Target, a bacteriohemerythrin from Rhodospirillales: MADEIVLPITWMDVLETGVPELDAEHRALIDQCNILISLMQGSGPWARVVAAARELALSCHAHFRTEEALLDQYDFPRLDRHKAQHRELERRFNELVGVLSGTDGSSDEHRAAALTVRGTLIDILFRHDLDYKSHLQNAAGR

Starting design, a 70-residue minibinder: SKEEKARKILEKNKPLSSALVEFLFKLFKEIREEKDEKKREKKKEEFRKLLYQFVQGDPEFTNEVMRLLD

Computed backbone of the complex, before any changes:
């Protein structure tokens, strides 16, 4: 069982929503996620991992409120469903923070946590294409 | 079908998100439906980069999915 490193997320043009505020927030979330992934795989104090995970969760919460307000402004018809998806993602992040706060885990557990963080952020990043990208592009005049 | 095989492979035990899986499957279908060879090859290259980056840089997994587009 080789311990493969968990790779950072690199920005690609496919991730653009076309809304500068959302794109800037997505880039910032990627940066925070990559810091957390690096800390999880390093040898520094585990408290720094927990602090970084809490910061990422807070940033996701704030980002979801920004996104929800913009979608409301543009009369996105599936806003309630999208908000429900955001509440579930917030729950997943809070659960992760709780697990990290209670563990001094093995390297396998650290890798699994990093993969979970990475996968969760990837879900956030790709929801724009599946849910609202065309709506925002139409509302903004494309 | 190749689409069924692609979906099963994309859903395998890698930490792929459900949103990413649906996005990748959407691209897979778009590539298969693209008749312009230059456009199709460009889409295939973008798809390969997405697979590699978002499935942890696993070249075996990436190549397995790419073979279904041949």
């Amino acid at each position: 069982m080789a311990d493969e490193i968990v790779l950072p997320i690199t920005w690609m043009d496919v991730l653009e929503t076309g809304v500068p505020e959302l794109d800037a927030e997505h880039r910032a979330l990627i940066d925070q996620c990559n810091i957390l992934i690096s800390l999880m795989q390093g040898s520094g104090p585990w408290a720094r991992v927990v602090a970084a995970a809490r910061e990422l969760a807070l940033s996701c919460h704030a980002h979801f409120r920004t996104e929800e307000a913009l979608l409301d402004q543009y009369d996105f018809p599936r806003l309630d469903r999208h908000k429900a998806q955001h509440r579930e993602l917030e729950r997943r992040f809070n659960e992760l923070v709780g697990v990290l706060s209670g563990t001094d885990g093995s390297s396998d557990e650290h890798r699994a946590a990093a993969l979970t963080v990475r996968g969760t952020l990837i879900d956030i990043l790709f929801r724009h294409d599946l849910d609202y990208k065309s709506h925002l592009q139409n509302a903004a005049g494309r | 079908s190749k689409e069924e095989k692609a979906r099963k492979i994309l859903e395998k035990n890698k930490p792929l998100s459900s949103a990413l899986v649906e996005f990748l499957f959407k691209l897979f279908k778009e590539i298969r439906e693209e008749k312009d060879e230059k456009k199709r090859e460009k889409k295939k290259e973008e798809f390969r980069k997405l697979l590699y980056q978002f499935v942890q840089g696993d070249p075996e997994f990436t190549n397995e999915v790419m073979r279904l587009l041949d």

The site combines a helical face of the target, including Leu115, Arg118, Ile122, Asp123, Phe126, Asp129 and Leu130, with an N-terminal stretch from Ile5 to Val14. The binder meets it with its second and third helices and adjoining loops. Every structure and outcome here is a computed prediction, and none comes from an assay. Substitutions are always in the binder, and each step starts from, and is compared with, the best design so far.

Q: What does A19M/L20E/F54Y do?

A: Predicted binding is much weaker, and no reliable pose emerges. The binder's Ala19, Leu20 and Phe54 originally share a greasy patch around target Ile122 and Phe126. Charge or a hydroxyl may suit it poorly, though no single substitution can be blamed.

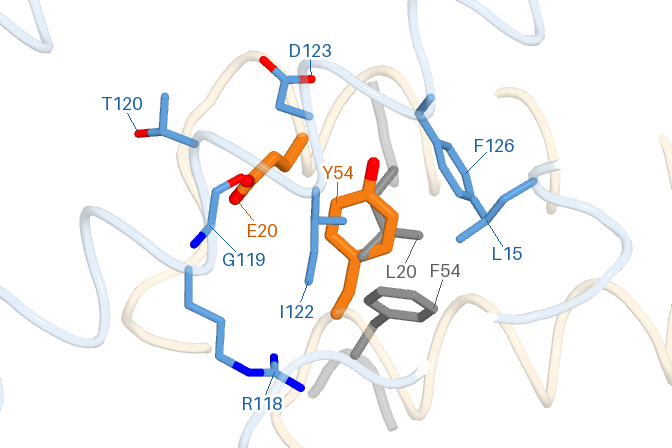
F54Y and L20E near target Ile122 and Phe126, with old side chains gray, new ones orange and target residues blue. Here and below, any dashes link polar atoms that lie close in one sampled model; some don't hold up in repeat predictions, and the text doesn't count them.

Q: What about K26H?

A: Predicted binding is reduced, and the pose is uncertain. The binder's Lys26 forms a salt bridge with target Asp129, which the shorter, mostly neutral histidine probably cannot reproduce.

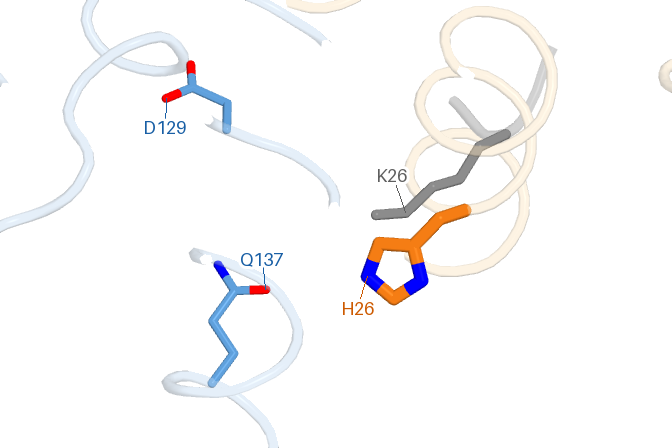
K26H with target Asp129 and Gln137.

Q: How does A19Q/K26W/F54Y fare?

A: It is predicted to bind far more weakly. Without a dependable model, the cause is unclear, but it removes the same lysine and adds polar groups at two positions touching target Phe126.

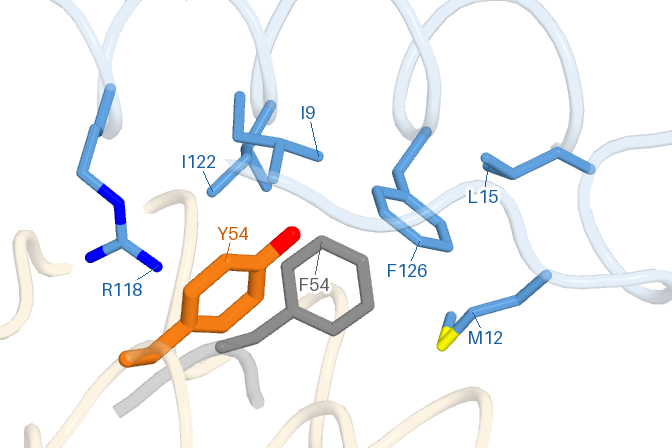
F54Y among target Leu15, Ile122 and Phe126.

Q: And F23S/K49G/Q56P?

A: Predicted binding is weaker, with no settled pose. Serine gives up the ring lying against target Val14 and Phe126, while proline lacks the amide that hydrogen-bonds to the backbone of target Ile5 and Leu7. Glycine may also loosen the third helix.

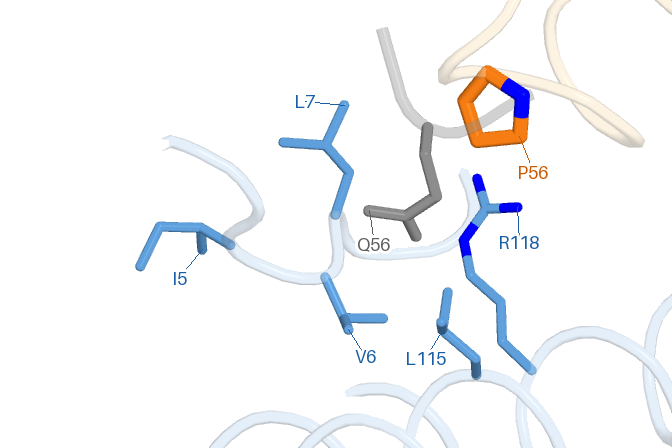
Q56P beside target Ile5, Val6 and Leu7.

Q: What follows from L20I?

A: It is predicted to weaken binding, and the binder cannot be placed reliably. Leucine here rests on target Ile122 and Phe126. Isoleucine is just as hydrophobic, so shape probably matters.

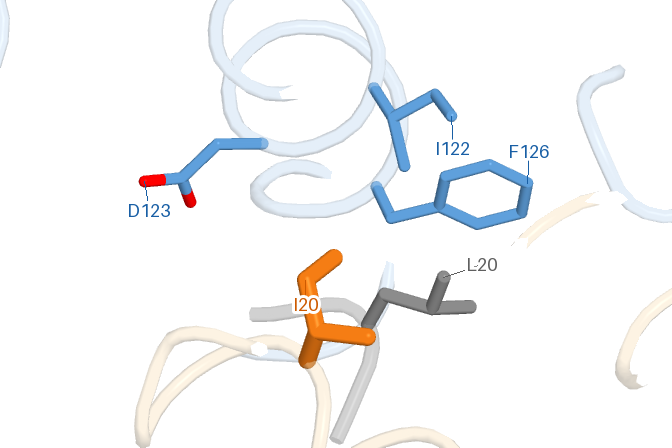
L20I with target Ile122, Asp123 and Phe126.

Q: What happens with K26S/Q53E/Q56N?

A: Predicted binding is greatly reduced, and the model is too uncertain to show new contacts. The lysine that pairs with target Asp129 is gone, and both glutamines that hydrogen-bond to the target's N-terminal backbone change at once.

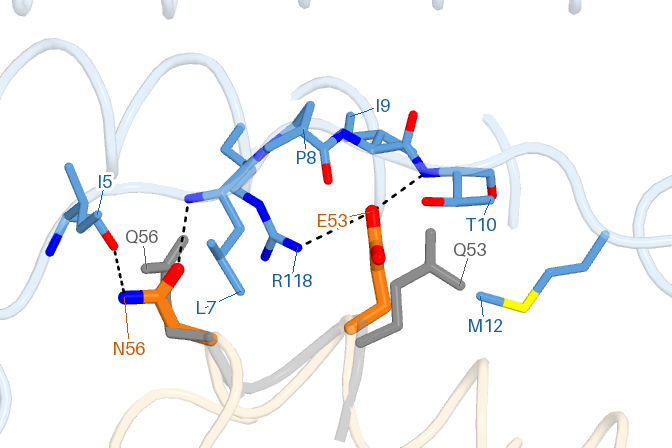
Q53E and Q56N near target Leu7 and Thr10.

Q: How about L20V/Q53V/G57L?

A: The design is predicted to bind more weakly, with no trustworthy pose. Valine shortens the reach toward target Ile122 at position 20 and cannot make glutamine's side-chain hydrogen bond to target Thr10 at position 53. The replaced glycine only grazes target Leu7.

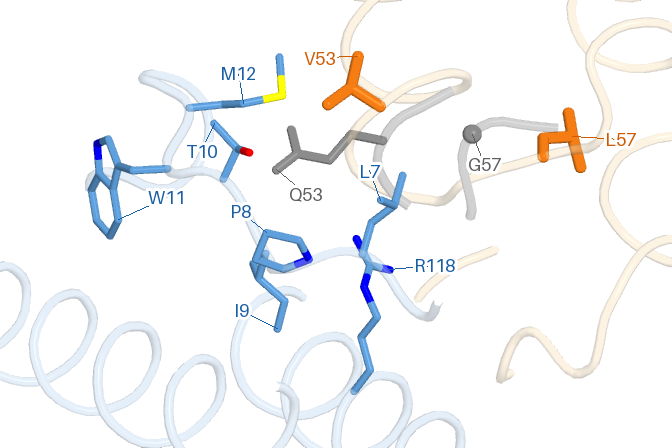
Q53V and G57L near target Leu7, Thr10 and Met12.

Q: What does Q56N do alone?

A: Predicted binding is improved, making this the best design so far. Asparagine keeps the hydrogen bonds to the backbone of target Ile5 and Leu7, adds one to Glu4, and packs against Arg118 as well as Leu115. The shorter amide seems to fit better, even though binder Ala19 loses its contacts with target Asp123.

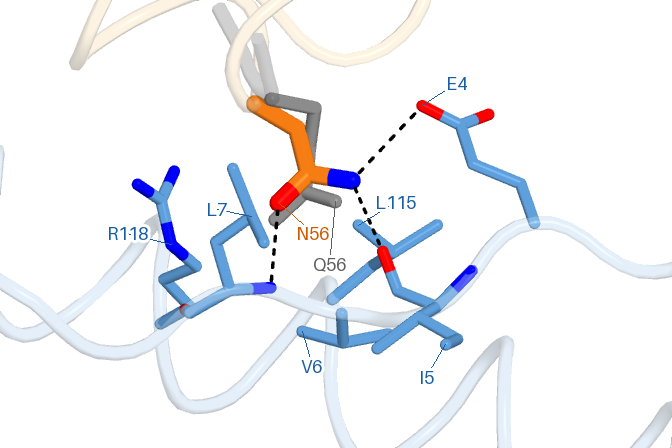
Q56N with target Glu4, Ile5, Leu7 and Arg118.

Q: And L50V?

A: Predicted binding is reduced. Valine touches target Met12 and Phe126 just as leucine does, while binder Asn56 loses contact with target Arg118. These contacts offer no clear explanation.

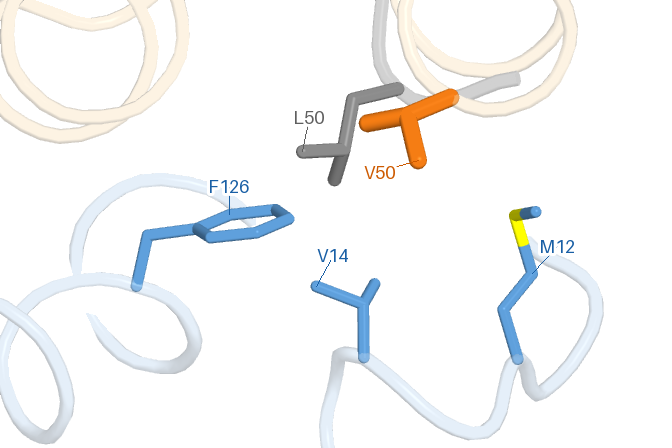
L50V with target Met12, Val14 and Phe126.

Q: What comes of L20F/L50Q/N56G?

A: Predicted binding is far weaker, and the pose is unresolved. Glycine removes the amide that holds the target's N-terminal loop, glutamine brings polarity to target Met12 and Phe126, and position 20 gains bulk. Any of these could contribute.

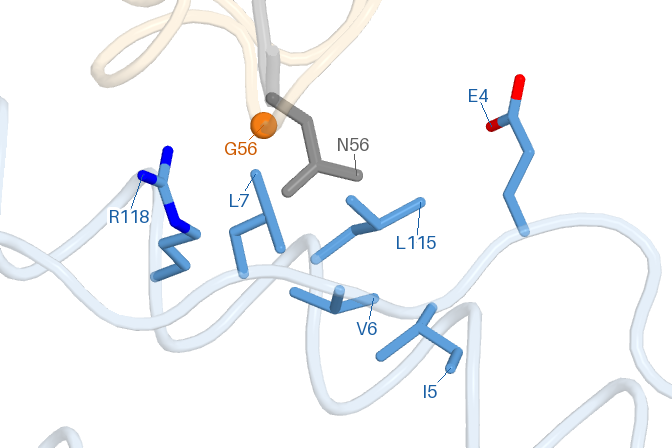
N56G beside target Ile5, Leu7 and Leu115.

Q: How does P15L/L27K/Q53M fare?

A: It is predicted to strengthen binding greatly and becomes the best design so far. Methionine gives up glutamine's hydrogen bond to target Thr10 but reaches Met12, Ile122 and Phe126, keeping Ile9 and the backbone bond to Arg118. A flexible nonpolar chain plausibly suits this hydrophobic cluster. The binder's Leu15 now touches target Leu115, and its Lys27 brushes target Asp129, so the credit may be shared.

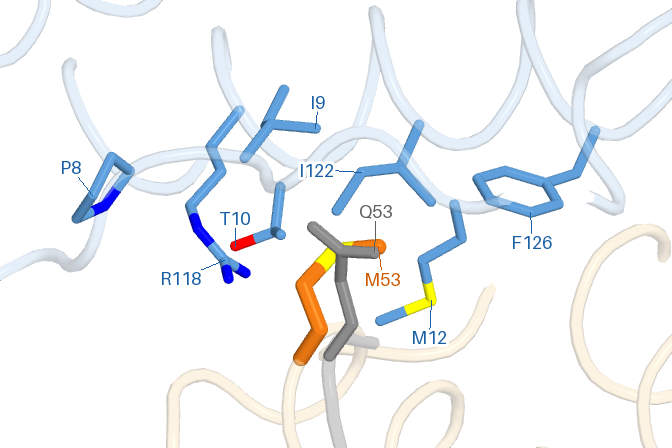
Q53M among target Ile9, Met12, Ile122 and Phe126.

Q: What about L15H/A19L/E22S?

A: Predicted binding is weaker. Histidine adds a hydrogen bond to target Glu4 and leucine settles against target Asp123 and Leu130, but serine loses glutamate's contact with Leu130. The new contacts apparently do not compensate.

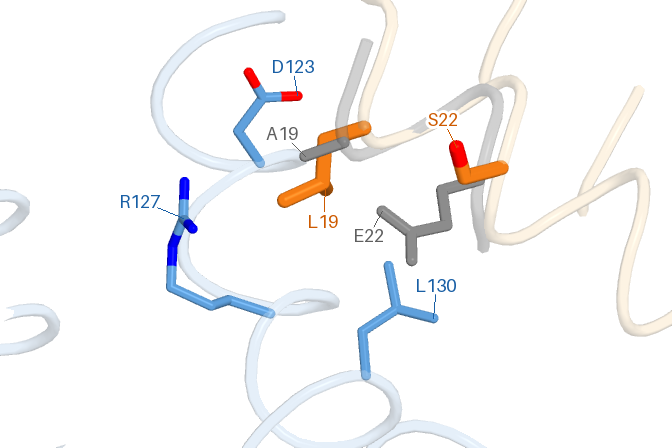
A19L and E22S near target Asp123, Arg127 and Leu130.

Q: What does L15E/A19P/M53A do?

A: Predicted binding is sharply reduced, leaving no credible pose. Alanine is too short to fill methionine's place, glutamate puts charge beside target Leu115, and proline could disturb the second helix.

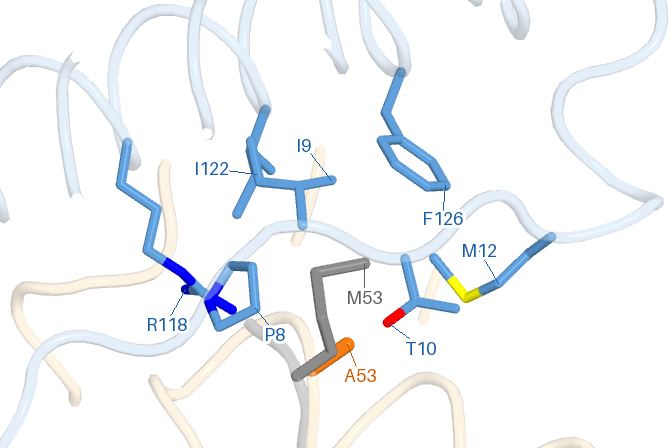
M53A near target Met12, Ile122 and Phe126.

Q: And A19V/L20I/M53Q?

A: This design is predicted to bind more weakly. Valine makes only glancing contact, and isoleucine adds one with target Phe126. Glutamine regains the bond to target Thr10 but leaves Met12, Ile122 and Phe126, suggesting that nonpolar packing is worth more at position 53.

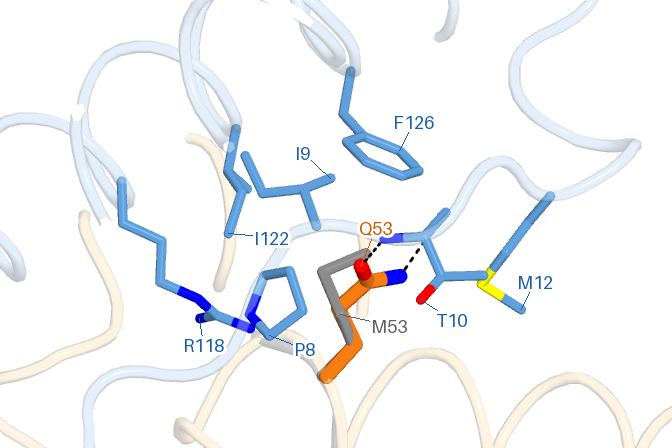
M53Q with target Thr10, Met12 and Ile122.

Q: What happens with A19F/F23Y/L50V?

A: Predicted binding is stronger, and this is now the best design so far. Where alanine hardly reaches, phenylalanine spreads across target Asp123, Phe126, Arg127 and Leu130. Tyrosine keeps its ring on Phe126 and adds a hydrogen bond to target Asp129, although binder Lys26 loses its salt bridge there. Valine no longer touches target Val14. Since L50V alone was unfavorable earlier, the aromatic substitutions are the likelier source of the gain.

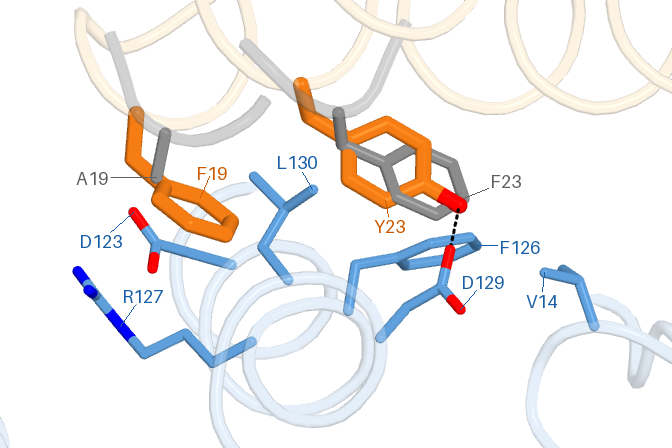
F23Y and A19F with target Phe126, Asp129 and Leu130.

Q: How about Y23F/V50A/M53Q?

A: It is predicted to weaken binding. Position 23 loses its hydrogen bond to target Asp129, alanine falls short of target Phe126, and glutamine again withdraws from the hydrophobic cluster. Their separate costs are unknown.

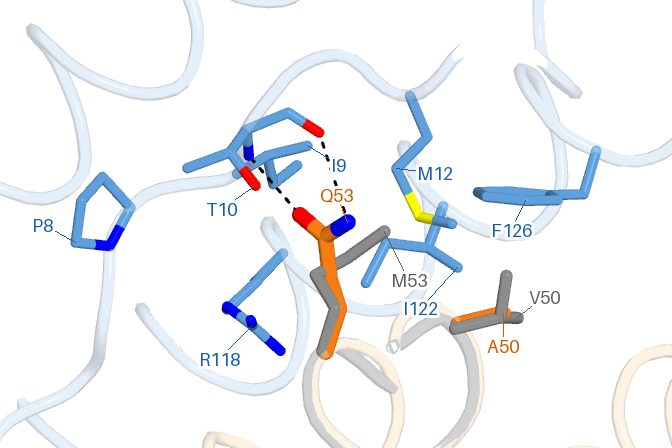
M53Q and V50A near target Met12, Ile122 and Phe126.

Q: What follows from L15F/K26R/F54H?

A: Predicted binding is much weaker, yet few contacts change. Phenylalanine still meets target Leu115, arginine only skims target Leu130, and binder Asn56 loses Leu115. Histidine stays against target Ile122 and Phe126, where its polar ring may be a poor match.

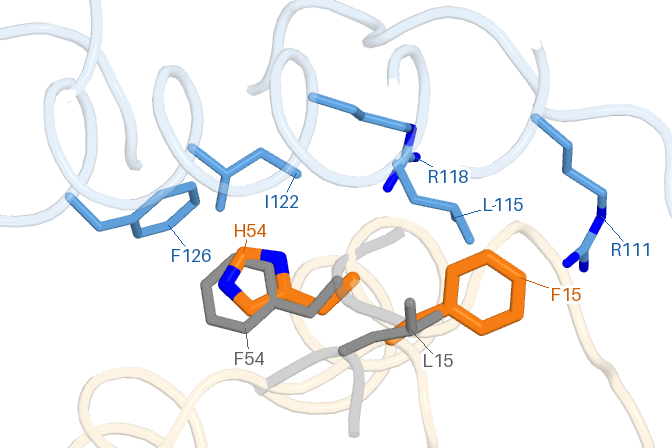
F54H and L15F with target Leu115, Ile122 and Phe126.

Q: What does K26M/K49L/N56I do?

A: The design is predicted to bind much more weakly, and its placement is unreliable. Isoleucine cannot make asparagine's side-chain hydrogen bonds to the target loop, a plausible cause, though lysines near target Leu130 and Met12 are also removed.

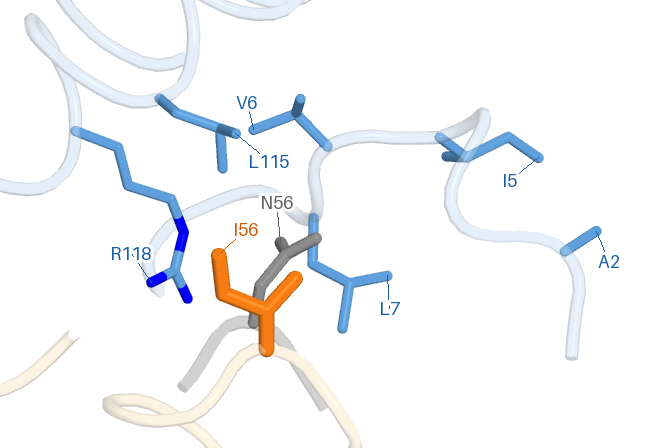
N56I beside target Ile5, Val6 and Leu7.

The best design overall carries P15L/A19F/F23Y/L27K/L50V/Q53M/Q56N. Its modelled interface is confident, and its predicted binding is far stronger than the starting design's.

Final design: SKEEKARKILEKNKLLSSFLVEYLFKKFKEIREEKDEKKREKKKEEFRKVLYMFVNGDPEFTNEVMRLLD

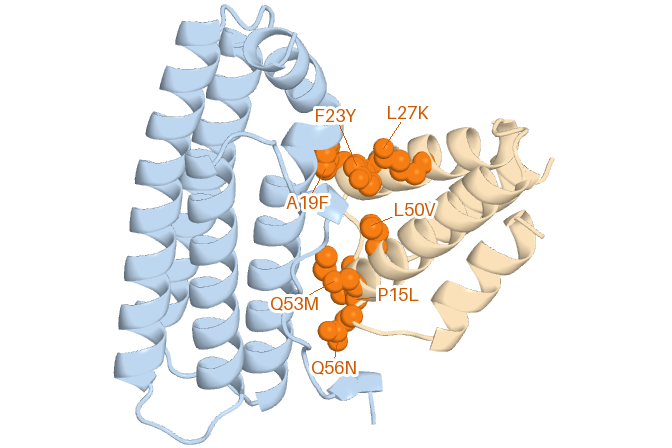
The final complex, target pale blue and binder pale orange, with side chains that differ from the start as orange spheres.

The predictions favor a nonpolar center over target Met12, Ile122 and Phe126, supplied by the binder's Leu20, Met53 and Phe54 and an aliphatic residue at position 50. Beside it, they favor a broad ring at position 19 reaching target Leu130, and leucine at position 15 against target Leu115, though neither was tested alone.

Polar groups are favored at the edges. The binder's Asn56 hydrogen-bonds to the backbone of target Ile5 and Leu7, its Ser17 bonds to target Asp123, and its Tyr23 and Lys27 meet target Asp129 with a hydrogen bond and a salt bridge. Lysine is worth keeping at position 26, since every design replacing it has weaker predicted binding.

The predictions disfavor beta-branching at position 20 and, on evidence from combined substitutions, polar or undersized side chains in the center and the loss of the amide at position 56.